# Fitting a minibinder to TsaE

A phenylalanine sits in a long loop of the target, offering its aromatic ring to a binder. Beside that loop lies a helix bearing another phenylalanine and two glutamates. The target is the tRNA threonylcarbamoyladenosine biosynthesis protein TsaE from Porticoccaceae, and the design is an 86-residue helical minibinder.

Target sequence: MSQVFSKEITGEEAMVQFGESLGHSLCITPIENVPGDFANGALIFFDGDLGAGKTTLCRGVLQAFGHKGAVKSPTYTLVESYILGAAQLHHFDLYRLGDPEELEFIGIRDYLQPGNYCLIEWPNRGAGILPIPDLKVNIGVTKAGRDVKITAETEVGEFMLSQLAERERN

Starting binder: MSELERRHERALRRLKRRVRRRYPGQKGEYLIFLFRKALRKNPDLDPGDIELLAEKIRNLDRRFFRENPKAARVFFEIVREVLREL

Here is the predicted structure of the unmutated complex.
């Protein structure tokens, strides 16, 4: 069973702010920060045409985890990693991926370990190797701006969307 | 509201209190979310069938409970205690 959240967003600053709301909805902080008591993390796919705002949303997510500074899509390097407090975030851009099996060579399994946050642009390029994500984000272009649709694919994803919906209702 | 629906509501109310005390914040809310969803997906299940309901909850996210065995142990003890008192 999937849950869906949709929002129309106008302007780059609003897209970053929405990405920050999404990022806060992913943060399931342990009560005592006890590593073995509660694992956290999420796998999020970002779909949309070139220039649709995928990286802008990813910037917002990284800002929610405390990142300061520029965020560029790692189109040529495939992955850029961020250590933000206790969280590990990995930002992927698979646009230039030639064969999904290349993900095995870069050790994708290590990046997908429980507790890690993985933000993947162009996930279809990794079809067959990538697991089912917690959330699928689709960004469409409209006359007024962007239409962002987020679909939950797991129970954790459904919970994260419920948290996002609550934050956006205010 | 049927008697079974009233039992489900009472179980959820008691579980929320116990889980929030042990796991304040979003971690507790996720555990409550799984419990609520198990009840919603099984409207005809008598919560007095304690082990059946516990297995329905675990099956919603077996990976999560496998990766968090201490949290699973604590949570399901709370579930069983709540349901025994129902």
């Amino acid at each position: 069973m999937s849950q869906v959240f949709s929002k129309e967003i106008t302007g780059e600053e609003a897209m970053v702010q929405f990405g920050e709301s999404l990022g806060h909805s992913l943060c399931i902080t342990p009560i005592e920060n006890v590593p073995g008591d509660f694992a956290n993390g999420a796998l999020i796919f970002f779909d949309g045409d070139l220039g649709a705002g995928k990286t802008t949303l990813c910037r917002g997510v990284l800002q929610a985890f405390g990142h300061k500074g520029a965020v560029k899509s790692p189109t040529y390097t495939l992955v850029e990693s961020y250590i933000l407090g206790a969280a590990q975030l990995h930002h992927f851009d698979l646009y230039r991926l030639g064969d999904p099996e290349e993900l095995e060579f870069i050790g994708i399994r290590d990046y997908l370990q429980p507790g890690n946050y993985c933000l993947i642009e162009w996930p279809n390029r990794g079809a067959g190797i990538l697991p089912i994500p917690d959330l699928k984000v689709n960004i469409g272009v409209t006359k007024a701006g962007r239409d962002v649709k987020i679909t939950a694919e797991t129970e954790v994803g459904e919970f994260m969307l419920s948290q996002l919906a609550e934050r956006e209702r205010n | 509201m049927s008697e079974l629906e009233r039992r489900h509501e009472r179980a959820l109310r008691r579980l929320k209190r116990r889980v929030r005390r042990r796991y304040p914040g979003q971690k507790g809310e996720y555990l409550i979310f799984l419990f609520r969803k198990a009840l919603r997906k099984n409207p005809d299940l008598d919560p007095g069938d304690i082990e059946l309901l516990a297995e329905k909850i675990r099956n919603l996210d077996r990976r999560f409970f496998r990766e968090n065995p201490k949290a699973a142990r604590v949570f399901f003890e709370i579930v069983r205690e709540v349901l025994r008192e129902l």

Every structure and outcome here comes from a structure prediction model, and no binding has been measured. Each step applies one or more swaps to the running best, which at first is the starting binder.

## Along the target's long loop

What does P24→G + Q26→R + K27→L + L60→A do? Computed binding goes down, and the starting binder stays. Beforehand, binder P24 touches target I31, Q26 meets target I28 and F159, and K27 lies against target I28, P30 and F38. The variant cannot be placed reliably, so no single swap can be blamed.

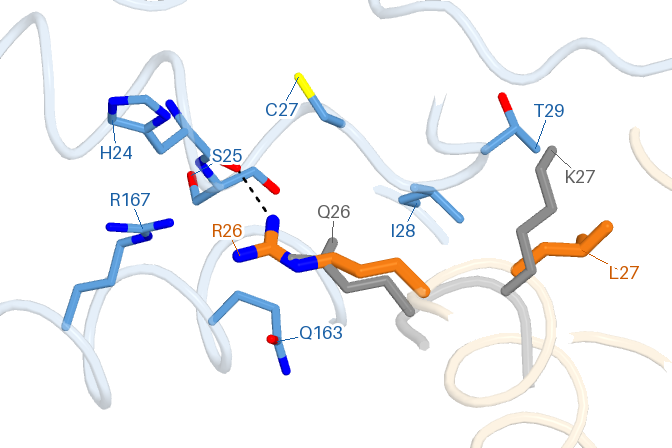
Q26→R and K27→L near target H24, I28 and Q163, with old side chains gray, new ones orange and target residues blue. The close-ups each come from a single predicted structure, whose polar contacts are dashed; the text goes by what most predictions agree on, which may be fewer bonds.

How about K27→R + Y30→L + F33→R + R63→Q? This set is expected to hurt badly and is dropped. It removes the binder's Y30 and F33 rings, both resting on target F159, and no dependable pose remains. Lost aromatic packing is a plausible cause, though the other swaps may contribute.

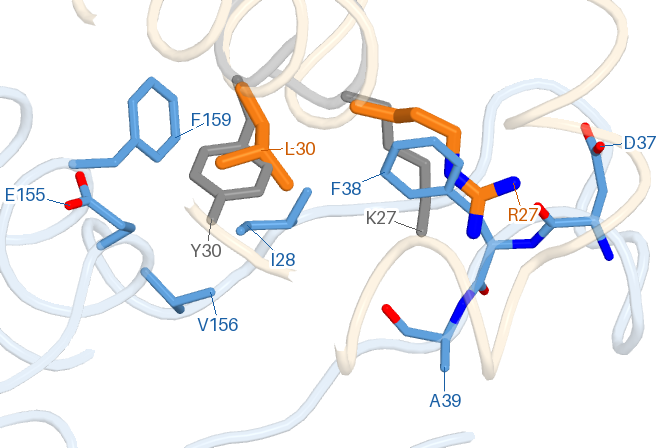
K27→R and Y30→L, laid onto the earlier pose, near target I28, F38 and F159.

Where does P24→G + Q26→R + K27→R + E67→Y lead? Computed binding goes up, and all four swaps enter the running best. Binder G24 gives up the contact with target I31, but R26 hydrogen-bonds to target Q163 and the backbone of H24 and C27. Binder R27 keeps only target F38. Where binder E67 met just target P114, the broader tyrosine also covers A39 and G115. The credit belongs to the group.

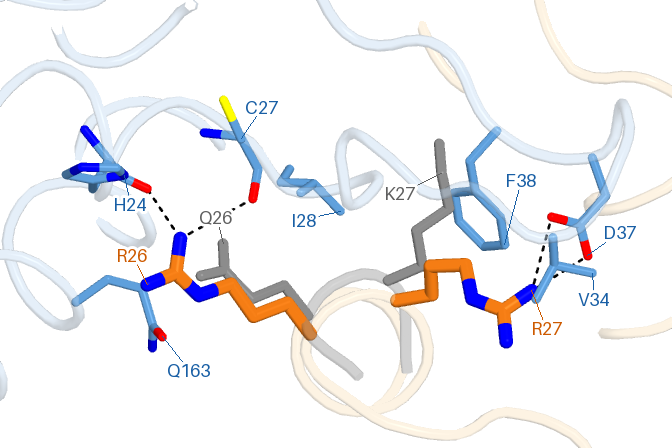
Q26→R and K27→R beside target H24, C27, F38 and Q163.

## Around target F38 and P114

What follows from F64→E? It is expected to hurt, so phenylalanine stays. The binder's ring lay against target F38, whereas glutamate finds no lasting partner. Binder L31 also leaves F38, and binder Y67 and N68 lose their contacts with target A39. A carboxylate is probably a poor replacement in this nonpolar cluster.

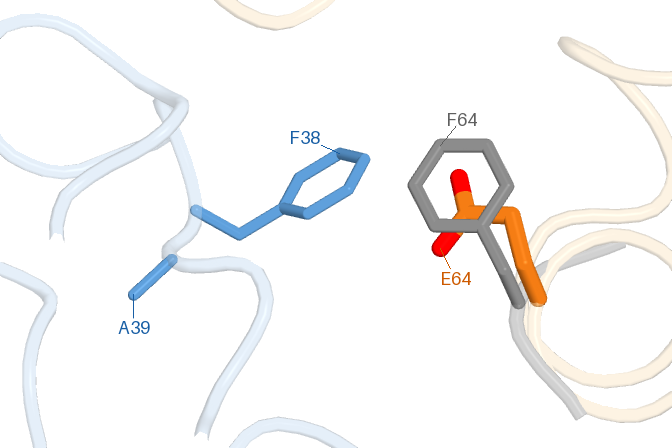
F64→E beside target F38 and A39.

And Y67→K? Computed binding falls sharply, and tyrosine is retained. The binder's ring spanned target A39, P114 and G115, while the lysine variant has no trustworthy placement. Those small, uncharged residues likely suit a flat ring better than a flexible, charged chain.

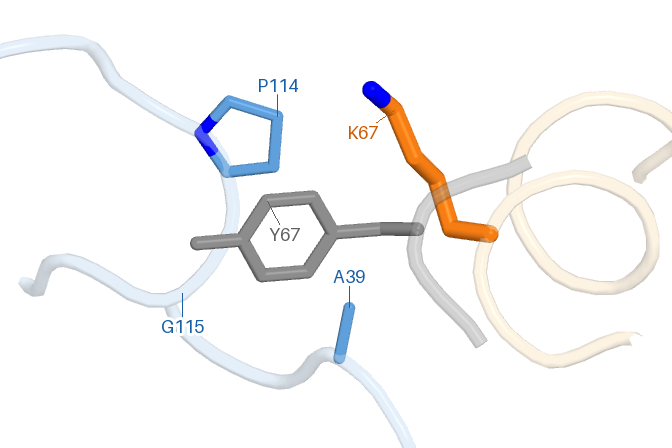
Y67→K near target A39, P114 and G115.

## Between target I28 and the F159 helix

What happens with Y30→W? A large drop in computed binding rules it out. Binder Y30 nestles among target I28, V156 and F159 and hydrogen-bonds to the V156 backbone. With tryptophan the pose becomes uncertain. Its larger ring lacks the hydroxyl, which suggests that shape and hydrogen bonding matter here beyond being aromatic.

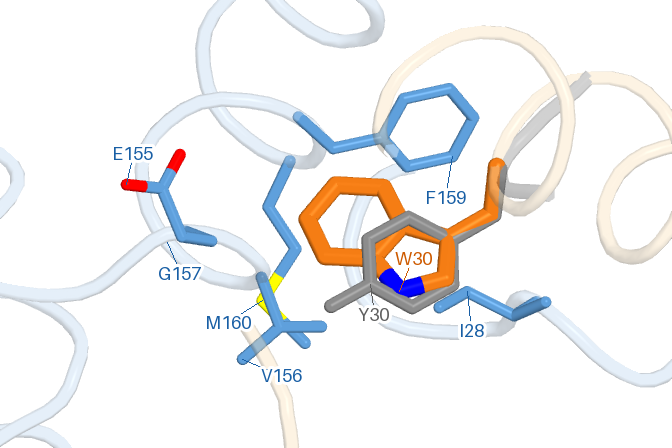
Y30→W, laid onto the earlier pose, among target I28, V156 and F159.

How does Y23→I + R26→L + E29→M + F33→W fare? It is expected to hurt greatly and is set aside. Leucine cannot make the side-chain hydrogen bonds of binder R26, and binder positions 29 and 33 both change shape against target F159. Without a reliable pose, these possible causes cannot be separated.

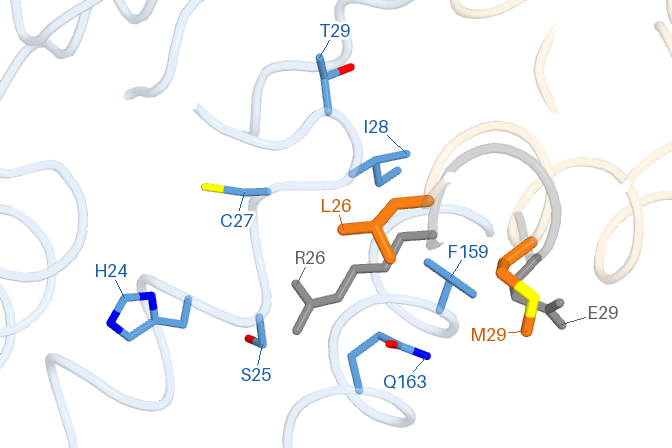
R26→L and E29→M, laid onto the earlier pose, near target H24, F159 and Q163.

What about R27→F? Computed binding rises, and F27 joins the running best. The binder's arginine leaned on target F38, but the new ring settles against target I28 and P30. Binder L31 and F64 lose touch with F38, yet the hydrophobic match to isoleucine and proline seems to outweigh that cost.

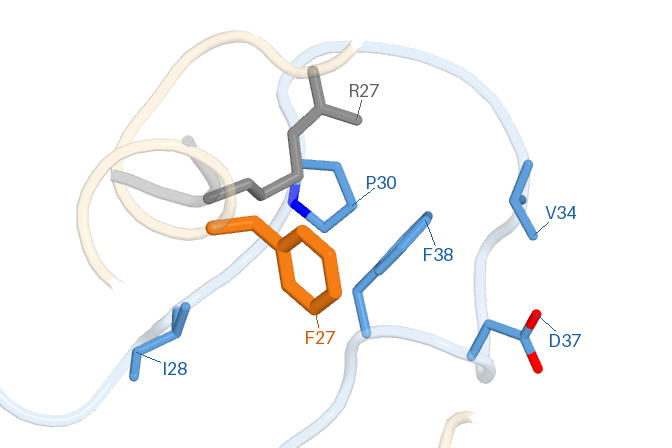
R27→F near target I28, P30 and F38.

What does L60→F bring? Computed binding goes far down, so leucine stays. Both binder side chains touch target E155, and the contacts do not explain the difference. The ring may simply be too bulky.

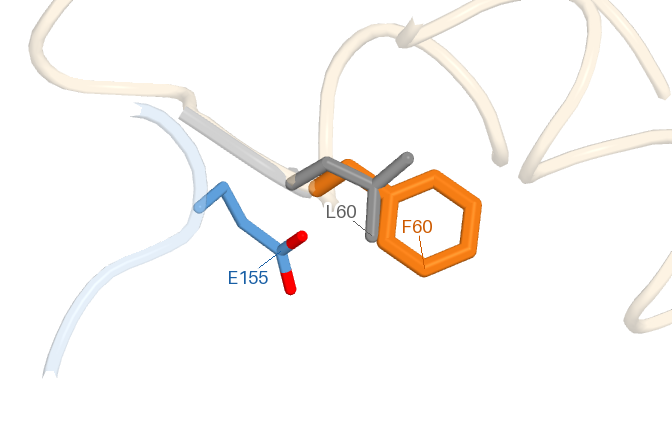
L60→F beside target E155.

How does R26→Q compare? Computed binding is essentially unchanged, and the running best keeps arginine. Binder Q26 preserves the hydrogen bond to the backbone of target H24, adds one to that of C27, and trades packing on target I28 for Q163. It also removes a positive charge near target R167. The gains and losses apparently balance.

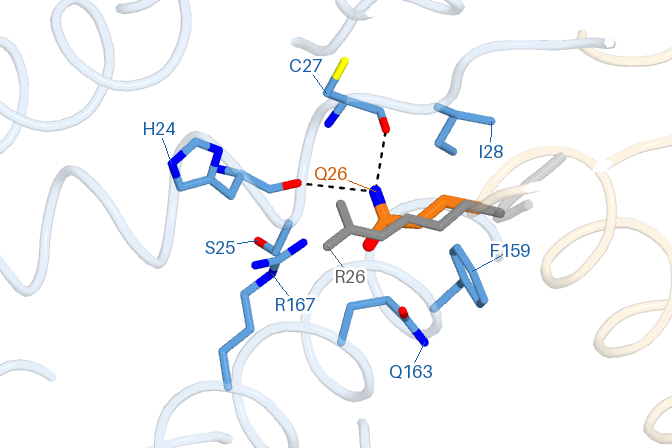
R26→Q near target H24, C27, Q163 and R167.

## Across the helices and loops

What comes of R26→E + F27→R + E29→D + Y67→K? Computed binding drops steeply, and none of it is kept. The binder shifts: E26 has no stable contact, and R27 moves to target T29, P30 and E32. Binder Y30 also loses its hydrogen bond to target V156. Arginine at 27 and lysine at 67 have each trailed a ring in single comparisons, making them reasonable suspects.

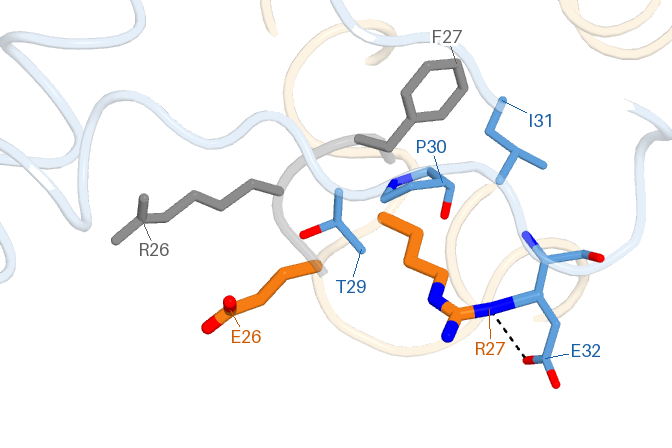
R26→E and F27→R near target T29, P30 and E32, with the old binder laid onto the new pose.

And R26→Q + E29→D + Y67→W + K70→R? This combination is expected to help and becomes the running best. Binder W67 covers target F38, P114 and G115, where tyrosine by now reached only P114. Binder R70 hydrogen-bonds to the backbone of target P35 and makes a backbone hydrogen bond with D37, in a loop that lysine only grazed. Binder D29 stays on target F159. Since R26→Q alone was neutral, the gain probably involves the other swaps, but none is isolated.

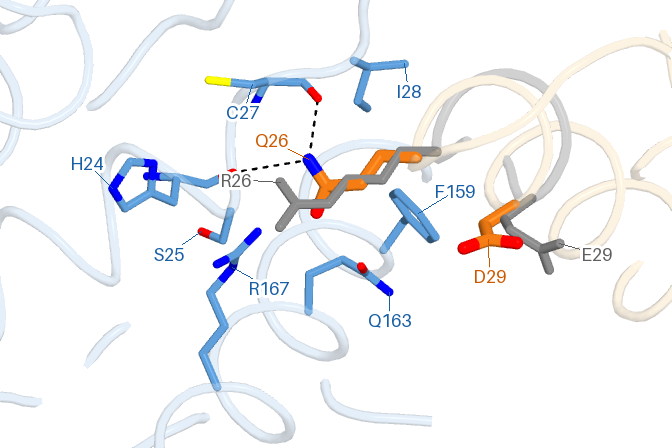
R26→Q and E29→D near target H24, C27, F159 and Q163.

What is the effect of F33→M + D61→I + F64→L + N68→F? The expected harm is large, and the running best stands. The binder loses the F33 ring from target E158 and F159 and the F64 ring from target N40. It also loses N68, which hydrogen-bonded to the backbone of target F38. Any of these could matter, as the variant finds no convincing placement.

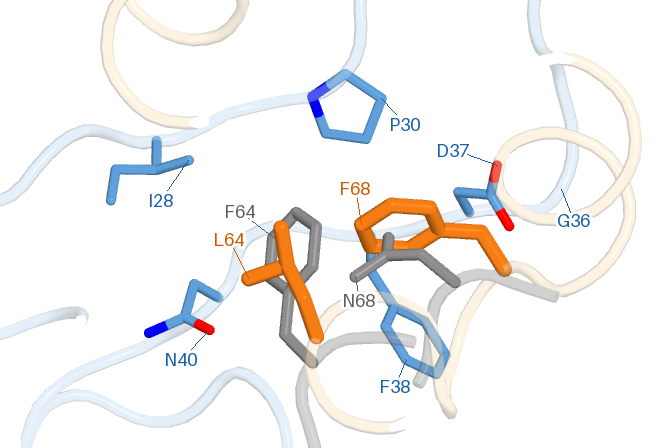
N68→F and F64→L, laid onto the earlier pose, near target D37, F38 and N40.

How does F27→E + F33→W + L60→V + N68→Y turn out? Computed binding plunges, and the set is discarded. A charge replaces the binder ring on target I28, T29 and P30, while larger residues replace binder F33 and N68. Both chemical mismatch and crowding are possible, but the pose is too uncertain to tell.

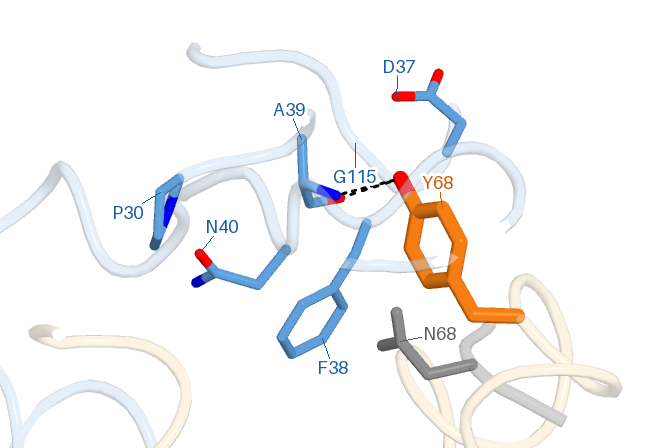
N68→Y near target D37, F38 and A39.

What of G24→S + F27→H + L34→A + D61→E? It is expected to hurt severely and is not carried forward. Binder G24, L34 and D61 only brush the target, so suspicion falls on the more polar ring at 27. No reliable pose emerges, however, and the other swaps could disturb the binder's own fold.

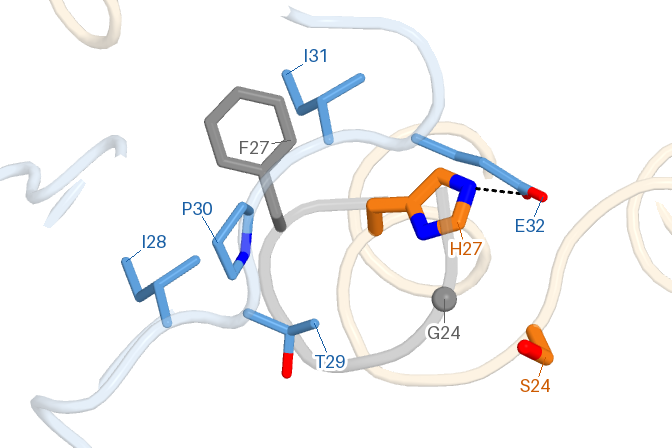
F27→H and G24→S near target I28, P30 and I31.

What does F27→K do alone? Computed binding goes down heavily, so phenylalanine remains. The binder's ring covered target I28, T29 and P30, while lysine only skims the latter two. Binder Q26 also loses its packing against target F159 and Q163, suggesting that the ring helps seat its neighbor.

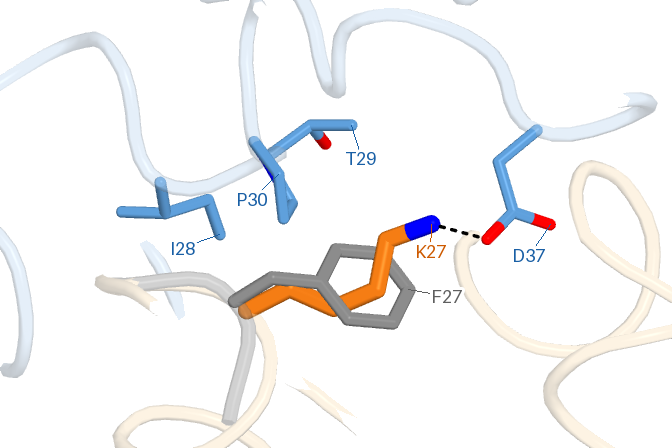
F27→K near target I28, T29 and P30.

## The whole interface

The overall best comes from the R26→Q + E29→D + Y67→W + K70→R step, and its computed binding is far above that of the start. Its net changes are P24→G + K27→F + E29→D + E67→W + K70→R, with position 26 back to glutamine.

Final binder: MSELERRHERALRRLKRRVRRRYGGQFGDYLIFLFRKALRKNPDLDPGDIELLAEKIRNLDRRFFRWNPRAARVFFEIVREVLREL

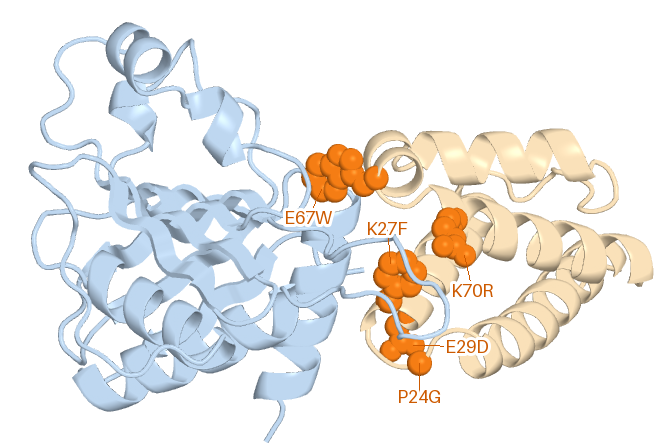
The whole final complex, with the target pale blue, the binder pale orange and side chains that differ from the start as orange spheres.

The predictions favor aromatic rings matched to their sites: binder F27 on target I28 and P30, binder Y30 against target V156 and F159, and tyrosine or tryptophan at binder 67 over target P114. They also prefer phenylalanine to glutamate at binder 64. Binder F33 lies on target F159, though it is never tested alone.

Around these rings, the favored design uses polar side chains. Glutamine or arginine at binder 26, along with N68 and R70, hydrogen-bonds to the target's backbone, while binder K37, never varied, forms salt bridges with target E155 and E158. The predictions argue against charged replacements for the rings at binder 27, 64 and 67, and against enlarging binder Y30 to tryptophan or L60 to phenylalanine.